# Binding a predicted acetyltransferase from Lactobacillaceae

Target sequence: MEIKKVNTTDQDFNRLVRMLDKTLANFNNDIQITEKNEYHVFNSVTDLSDAYVAYNVYQAIGCVATKHYCTGVLEIKRLFVNLTARGNGIATKLINKLESQAYSDGYTKLIVETGKNNTNAIRLYTKMNYQVVDNYSPYDGLSNSVCMSKKLL

Starting minibinder: DEILDVVSASGQRFRLTRSTFERMRDFFAEYAAADSAPVGDGQFRAIRAMFEEIRDGLERQANQ

Structure prediction before any mutation:
């Protein structure tokens, strides 16, 4: 198993991201909602700084990306591991790789947002020494979001 | 395929097939168990919130 840093235009990275996005869009399309409150949320890959793909031999099985947030601060985005690769510590390896790269690039802090009910993600980041922090923009004011941070030393 | 007609606690009405509901349930149960759940993406959060409203509404309707 190998982790590669890739361009954000990488075909394997974008295929993994599109698979997840398509599944979510299909759920939204398959449900009729009588009164419209917007369940539409837009994810953009155009603002991403770096991307990483995990490979089992030749098969792309997971990915993660980062987004420049502000000077010295990098946000983790788009963490995904394929179902068949679940339970092999792939997310930990992806995060370790991006942390090393961020440190080399001069970043001093990583930040991440997840849903407060995503206990597996929160547990993962806690085990990797991320700490819960006040929600950063644009998540400030969102009670169902948990933001976490890790200082890079 | 059964048509589910659901009213959430907020009064939002949803109409979907049982197979769609079951696919959503399985999808989100899978991400609850994985060390790799998607992070930071608003679409994931919005669809999960919709699923939770539908699930809670179905449960409420089954209990009267």
């Amino acid at each position: 198993m190998e982790i590669k840093k890739v361009n954000t235009t990488d075909q394997d990275f974008n295929r993994l991201v599109r698979m997840l996005d398509k599944t979510l869009a299909n759920f939204n399309n398959d449900i009729q909602i009588t009164e419209k409150n917007e369940y539409h949320v837009f994810n953009s890959v155009t603002d991403l700084s770096d991307a990483y793909v995990a490979y089992n031999v030749y098969q792309a099985i997971g990915c993660v990306a980062t987004k420049h947030y502000c000077t010295g601060v990098l946000e983790i985005k788009r963490l995904f591991v394929n179902l068949t690769a679940r339970g092999n510590g792939i997310a930990t390896k992806l995060i370790n790789k991006l942390e090393s790269q961020a440190y080399s690039d001069g970043y001093t802090k990583l930040i991440v947002e997840t849903g407060k009910n995503n206990t597996n993600a929160i547990r993962l980041y806690t085990k990797m020494n991320y700490q819960v922090v006040d929600n950063y923009s644009p998540y400030d004011g969102l009670s169902n979001s948990v933001c976490m941070s890790k200082k890079l030393l | 395929d059964e048509i589910l007609d659901v009213v959430s606690a907020s009064g939002q009405r949803f109409r979907l097939t049982r197979s769609t509901f079951e696919r959503m349930r399985d999808f989100f149960a899978e991400y609850a168990a994985a060390d790799s759940a998607p992070v930071g993406d608003g679409q994931f959060r919005a669809i999960r919130a919709m699923f939770e409203e539908i699930r809670d509404g179905l449960e409420r309707q089954a209990n009267q």

However plausible they seem, the structures and binding effects reported here were all computed, and none was measured.

## Trial 1: A34T/R45Q

The pair A34T/R45Q was predicted to leave binding about unchanged. In the binder's second helix, Arg45 had formed a salt bridge with target Glu113, whereas glutamine packed against target Gly115 and Asn118, perhaps offsetting the lost charge pair. Position 34, in the first helix, only grazed the target with either side chain. The starting design remained the incumbent.

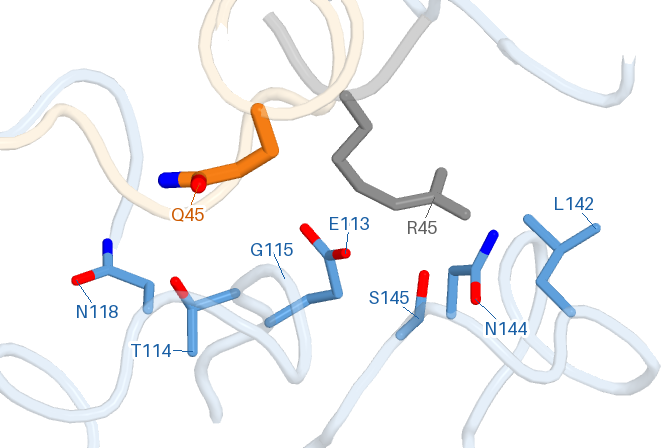
R45Q near target Glu113, Gly115 and Asn118, with the old side chain gray, the new one orange and target residues blue. Dashes in these pictures mark polar contacts in a single prediction; the description keeps to bonds found in a majority of the models.

## Trial 2: Q12K/A37F

The predicted effect of Q12K/A37F was neutral. On the binder's second strand, Lys12 traded glutamine's contacts with target Ile33 and Glu35 for a hydrogen bond to target Tyr39. Phe37, in the loop between the helices, reached target Arg86, but its neighbors Pro38 and Gly40 lost contacts. Gains and losses apparently balanced, and neither substitution was kept.

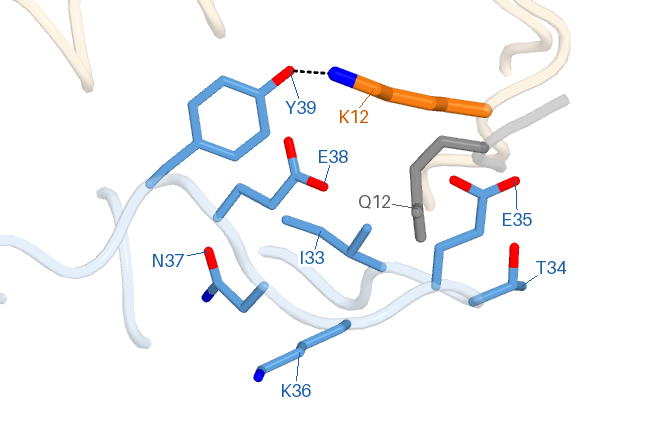
Q12K beside target Ile33, Glu35 and Tyr39.

## Trial 3: F14Y

F14Y was expected to hurt binding. Phe14, on the binder's second strand, had packed against target Ile31, Ile33 and Tyr39. The variant could not be docked with confidence, but the added hydroxyl may have been poorly accommodated in this largely nonpolar patch. Phenylalanine stayed.

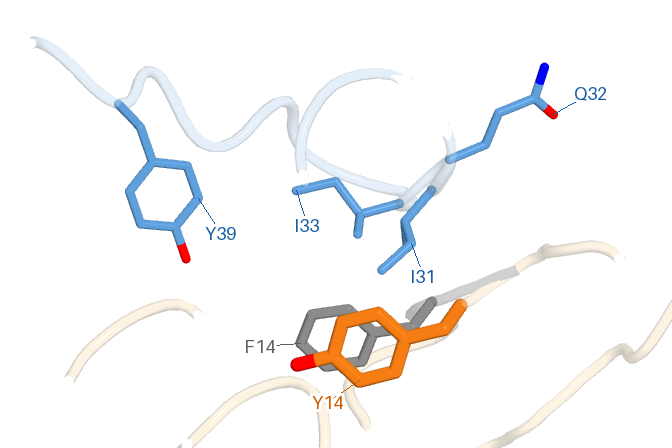
F14Y among target Ile31, Ile33 and Tyr39.

## Trial 4: M24W/D35K/G40Y/G42Y

Together, M24W/D35K/G40Y/G42Y were predicted to destabilize the complex. Binder Met24 had packed on target Phe27 and Ile31, and the backbone of binder Gly40 had hydrogen-bonded to target Lys77 and Glu113; Asp35 and Gly42 made only glancing contact. Three much larger side chains could have caused crowding, although no reliable placement emerged to show this. The set was discarded.

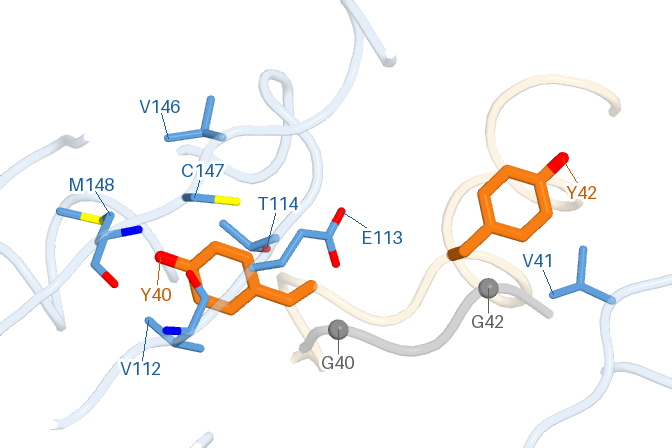
G40Y and G42Y near target Val41, Val112 and Glu113, with the variant laid onto the earlier design's pose.

## Trial 5: E30I/R45L

The E30I/R45L variant was predicted to bind worse and was dropped. Two charged helix residues became hydrophobic: Glu30, which had leaned on target Leu83, and Arg45, the partner of target Glu113. Leucine can offer a carboxylate neither charge nor a side-chain hydrogen bond, but the binding mode was uncertain and either substitution could have been responsible.

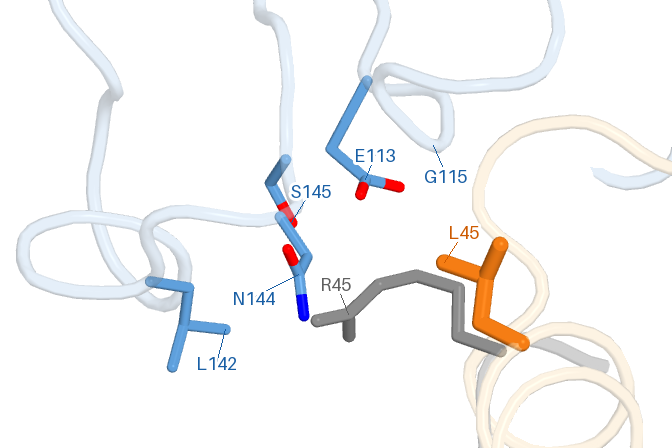
R45L near target Glu113, Gly115 and Ser145.

## Trial 6: T20W/V39L

For T20W/V39L, the predicted effect was strongly negative. Binder Thr20, in the first helix, had rested against target Asp30, while the loop residue Val39 sat among target Leu79, Val112 and Tyr125. Both replacements demanded more room, so crowding was plausible, though no dependable model of the complex resulted. The incumbent stood.

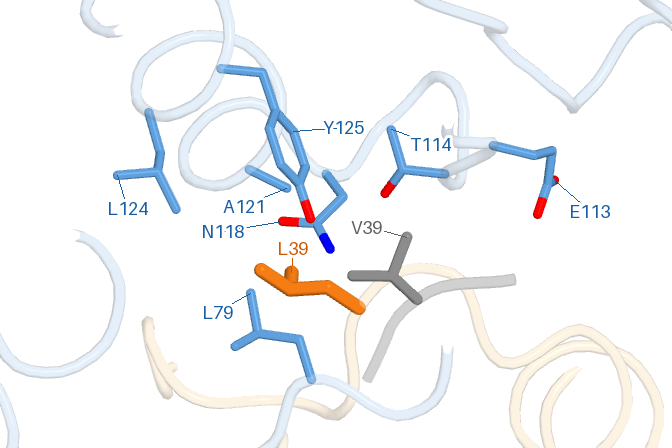
V39L among target Leu79, Ala121 and Tyr125.

## Trial 7: D41N

With D41N alone, the binder was predicted to bind far more tightly. Asp41, in the binder's loop, had formed a salt bridge with target Arg78. Asparagine gave this up and only brushed its surroundings, including target Asp21. Meanwhile, the backbone of binder Gly40 gained a hydrogen bond to that of Arg78, and binder Tyr31 reached target Leu83.

Removing a negative charge near Asp21 may have relieved repulsion and let the loop settle. A salt bridge can cost more in desolvation and unfavorable neighbors than it returns. This variant became the incumbent.

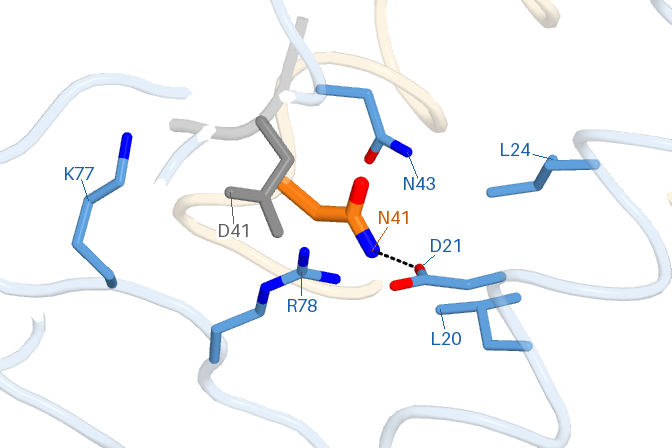
D41N near target Asp21, Leu24 and Arg78.

## Trial 8: E30D/D35G/R45N/M50R

The combination E30D/D35G/R45N/M50R was expected to hurt considerably. Binder Met50, in the second helix, had packed on target Ile31, Ile33 and Tyr39. Arginine hydrogen-bonded to target Asn28 but lost Tyr39 and brought charge into a nonpolar patch. Asn45 gave up the bridge to target Glu113, Asp30 drew back from target Leu83, and position 35 remained marginal. The new Gly40 backbone bond also vanished. No single cause could be separated, and all four were rejected.

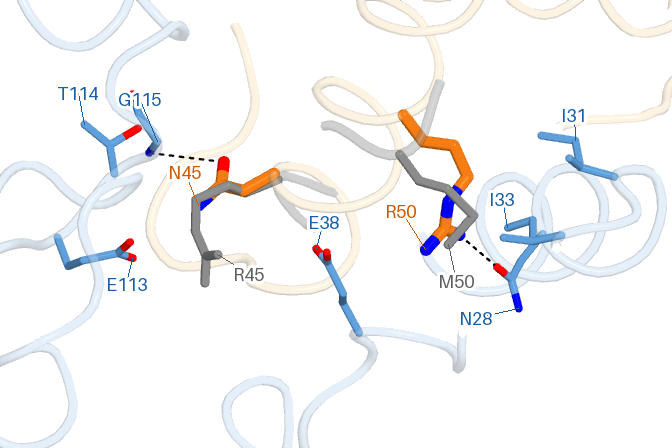
R45N and M50R with target Asn28, Ile31, Ile33 and Glu113.

## Trial 9: F27S/S36Y

F27S/S36Y was predicted to bind much more weakly and was not retained. Phe27, in the binder's first helix, had covered target Thr23, Leu24 and Phe27, a surface that serine is too small and polar to fill. Tyrosine also added bulk at a loop position that had scarcely met the target. Both explanations remained tentative because the variant found no convincing orientation.

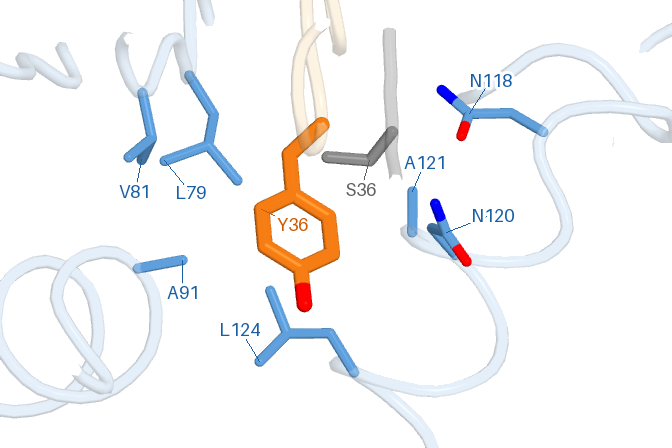
S36Y near target Leu79, Val81 and Asn120.

## Trial 10: Q43P

Q43P was predicted to destabilize the complex severely. Gln43, early in the binder's second helix, had packed on target Leu24; proline met target Phe42 instead. Hydrogen bonds from binder Gly40 to target Glu113 and from binder Glu52 to target Asn117 disappeared, suggesting that the rigid ring had shifted both loop and helix. Glutamine was retained.

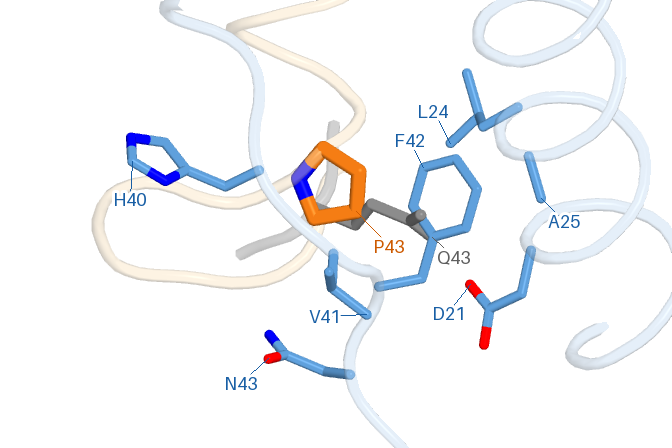
Q43P near target Leu24, Phe42 and Asn43.

## Trial 11: A32D

A32D was expected neither to help nor to hurt. Ala32, in the binder's first helix, had no persistent target contact. Asp32 hydrogen-bonded to target Asn120 through its backbone, an interaction that needs no particular side chain. The incumbent was unchanged.

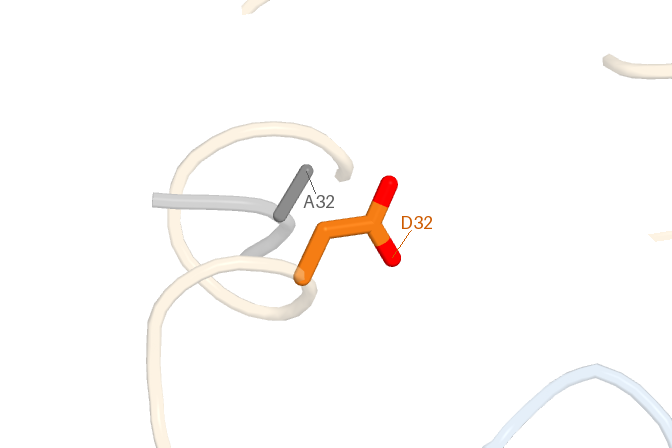
A32D, with no target residue close enough to be drawn.

## Trial 12: E30D/Y31L

The paired substitutions E30D/Y31L were expected to help. Both first-helix positions kept their packing on target Leu83, although Leu31 lost tyrosine's contact with target Phe80, and binder Phe27 lost target Leu24. Smaller side chains may have fitted this spot more comfortably, but the contacts did not explain the gain. Both were carried into the new incumbent.

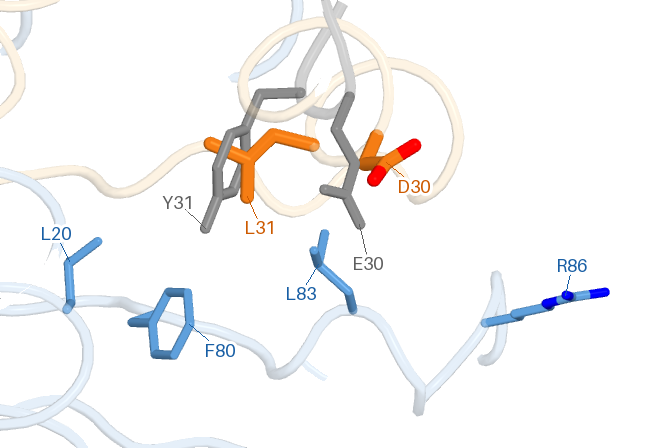
Y31L and E30D near target Phe80, Leu83 and Arg86.

## Trial 13: A37P/R45N

Little change in binding was predicted for A37P/R45N. In the binder's loop, Pro37 packed on target Asn120 and Ala121, while Asn45 replaced the salt bridge with hydrogen bonds to target Glu113 and the Gly115 backbone. As in trial 1, the charge at position 45 appeared dispensable when other contacts took its place. The pair was not adopted.

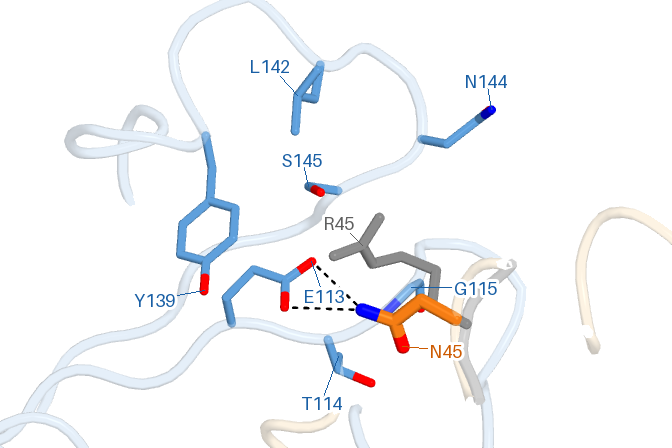
R45N beside target Glu113, Gly115 and Ser145.

## Trial 14: F14Y/S36A

The predicted effect of F14Y/S36A was negative. Binder Tyr14 still packed on target Ile31 and Ile33 but no longer on target Tyr39, and Ala36 lost serine's contact with target Val81. Since F14Y had already hurt the prediction by itself, it was the likelier cause. Neither substitution was kept.

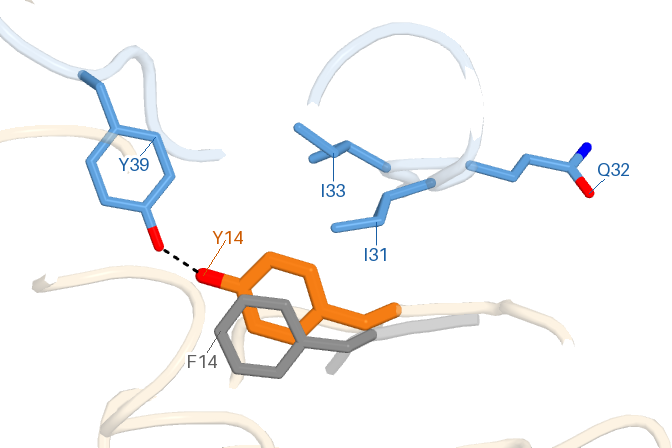
F14Y with target Ile31, Gln32, Ile33 and Tyr39.

## Trial 15: F14Y/V39T/R45Y/E52M

A variant carrying F14Y/V39T/R45Y/E52M was predicted to bind far worse. Besides repeating F14Y, it altered binder Val39, whose backbone bonded to target Arg78 and Leu79, and replaced the side chains that engaged target Glu113 and Asn117. Its position on the target was unresolved, so the loss could not be apportioned. The incumbent held.

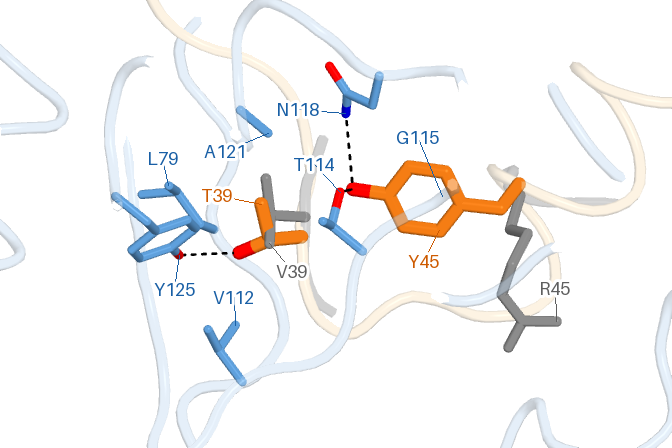
V39T and R45Y near target Leu79, Gly115 and Tyr125.

## Trial 16: P38V

P38V was predicted to bind about as well as the incumbent. In the binder's loop, valine preserved proline's packing on target Leu20 and its backbone hydrogen bond to target Asn118, while losing target Phe80. A small nonpolar side chain seemed sufficient here, even without the ring. Proline stayed.

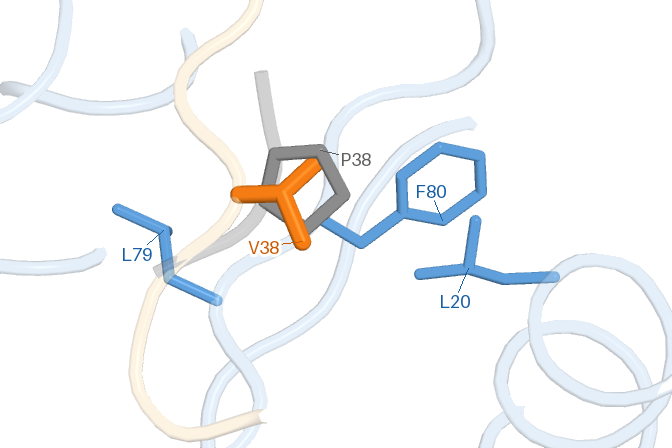
P38V beside target Leu20, Leu79 and Phe80.

## Trial 17: S8A/A32D/V39S/A49F

The set S8A/A32D/V39S/A49F was predicted to stabilize the complex. Binder Ser39 kept the backbone bonds to target Arg78 and Leu79 and exchanged packing on Leu79 for a hydrogen bond to target Tyr125. In the second helix, Phe49 packed on target Tyr39 and Asn144, where alanine had made only slight contact. Asp32 hydrogen-bonded to target Asn120, and position 8, on the first strand, still had no lasting contact.

Because A32D had been neutral alone, Ser39 and Phe49 were plausible contributors, but neither was tested separately. All four passed into the new incumbent.

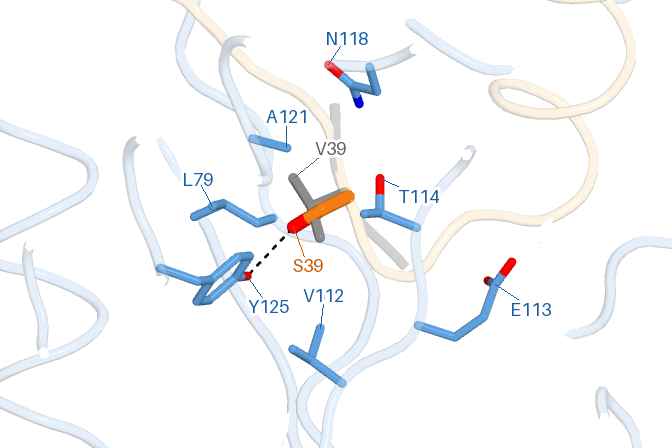
V39S among target Leu79, Asn118 and Tyr125.

## Trial 18: L31F/I54K

L31F/I54K was expected to hurt binding substantially. Binder Phe31 left target Leu83 for Phe80, while Lys54, in the second helix, placed a charged side chain against the nonpolar target Ile31. The binder's second strand also lost packing and the backbone bond from Arg13 to target Thr34. Either the bulk or the charge may have unsettled the interface, and both substitutions were discarded.

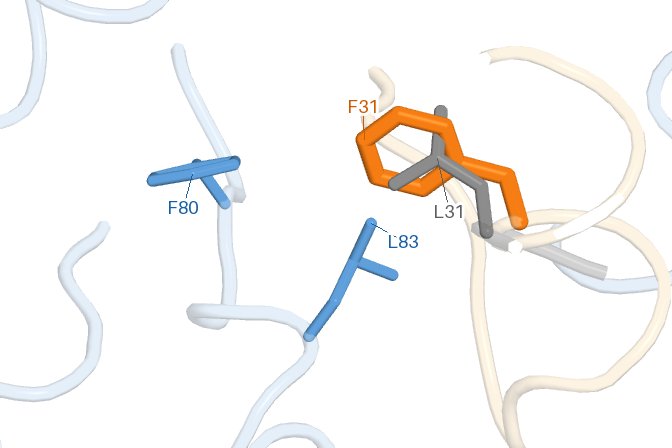
L31F near target Phe80 and Leu83.

## Trial 19: L16F/D32F/R45A/F49W

For L16F/D32F/R45A/F49W, the predicted effect was large and negative. Binder Phe16 kept leucine's contact with target Ile31, but Phe32 lost the hydrogen bond to target Asn120. Ala45 surrendered the interactions with target Glu113, Gly115 and Ser145, touching Tyr139 instead. Trp49 moved from target Tyr39 and Asn144 to Leu142. These losses probably added up, and the incumbent was retained.

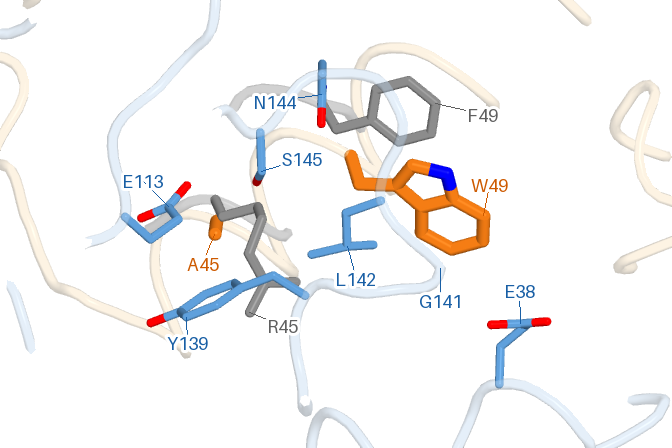
R45A and F49W near target Glu113, Tyr139, Leu142 and Asn144.

## The final design

The best design came from trial 17 and carried S8A/E30D/Y31L/A32D/V39S/D41N/A49F. It was predicted to bind far better than the starting design, with a confidently modelled interface.

Final sequence: DEILDVVAASGQRFRLTRSTFERMRDFFADLDAADSAPSGNGQFRAIRFMFEEIRDGLERQANQ

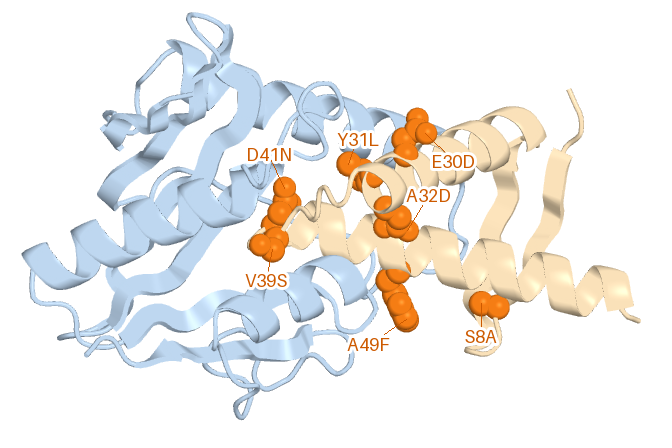
The final complex, with the target pale blue, the binder pale orange and side chains that differ from the start as orange spheres.

## What the target wants from a binder

The predictions favored nonpolar cover for target Ile31, Ile33 and Tyr39, supplied by binder Phe14, Leu16, Met24, Phe49, Met50 and Ile54, beside backbone pairing from Arg13 and Arg15. Binder Phe27, Phe44 and Ile47 covered the target helix around Leu24, and Leu31 met target Leu83.

In the binder's loop, they favored compact residues: proline or valine at 38, and Ser39 and Gly40 with their backbones bonded to the target strands. Neutral asparagine in place of Asp41 was the only predicted gain traced to one substitution. Position 45, facing target Glu113, appeared to suit arginine or a polar amide.

The clearest substitutions to avoid were F14Y and Q43P, each predicted to hurt on its own. Less certainly, because they came in combinations, the predictions disfavored positive charge at 50 or 54, serine at 27, bulky residues at 36, 39 or 40, and leucine, tyrosine or alanine at 45.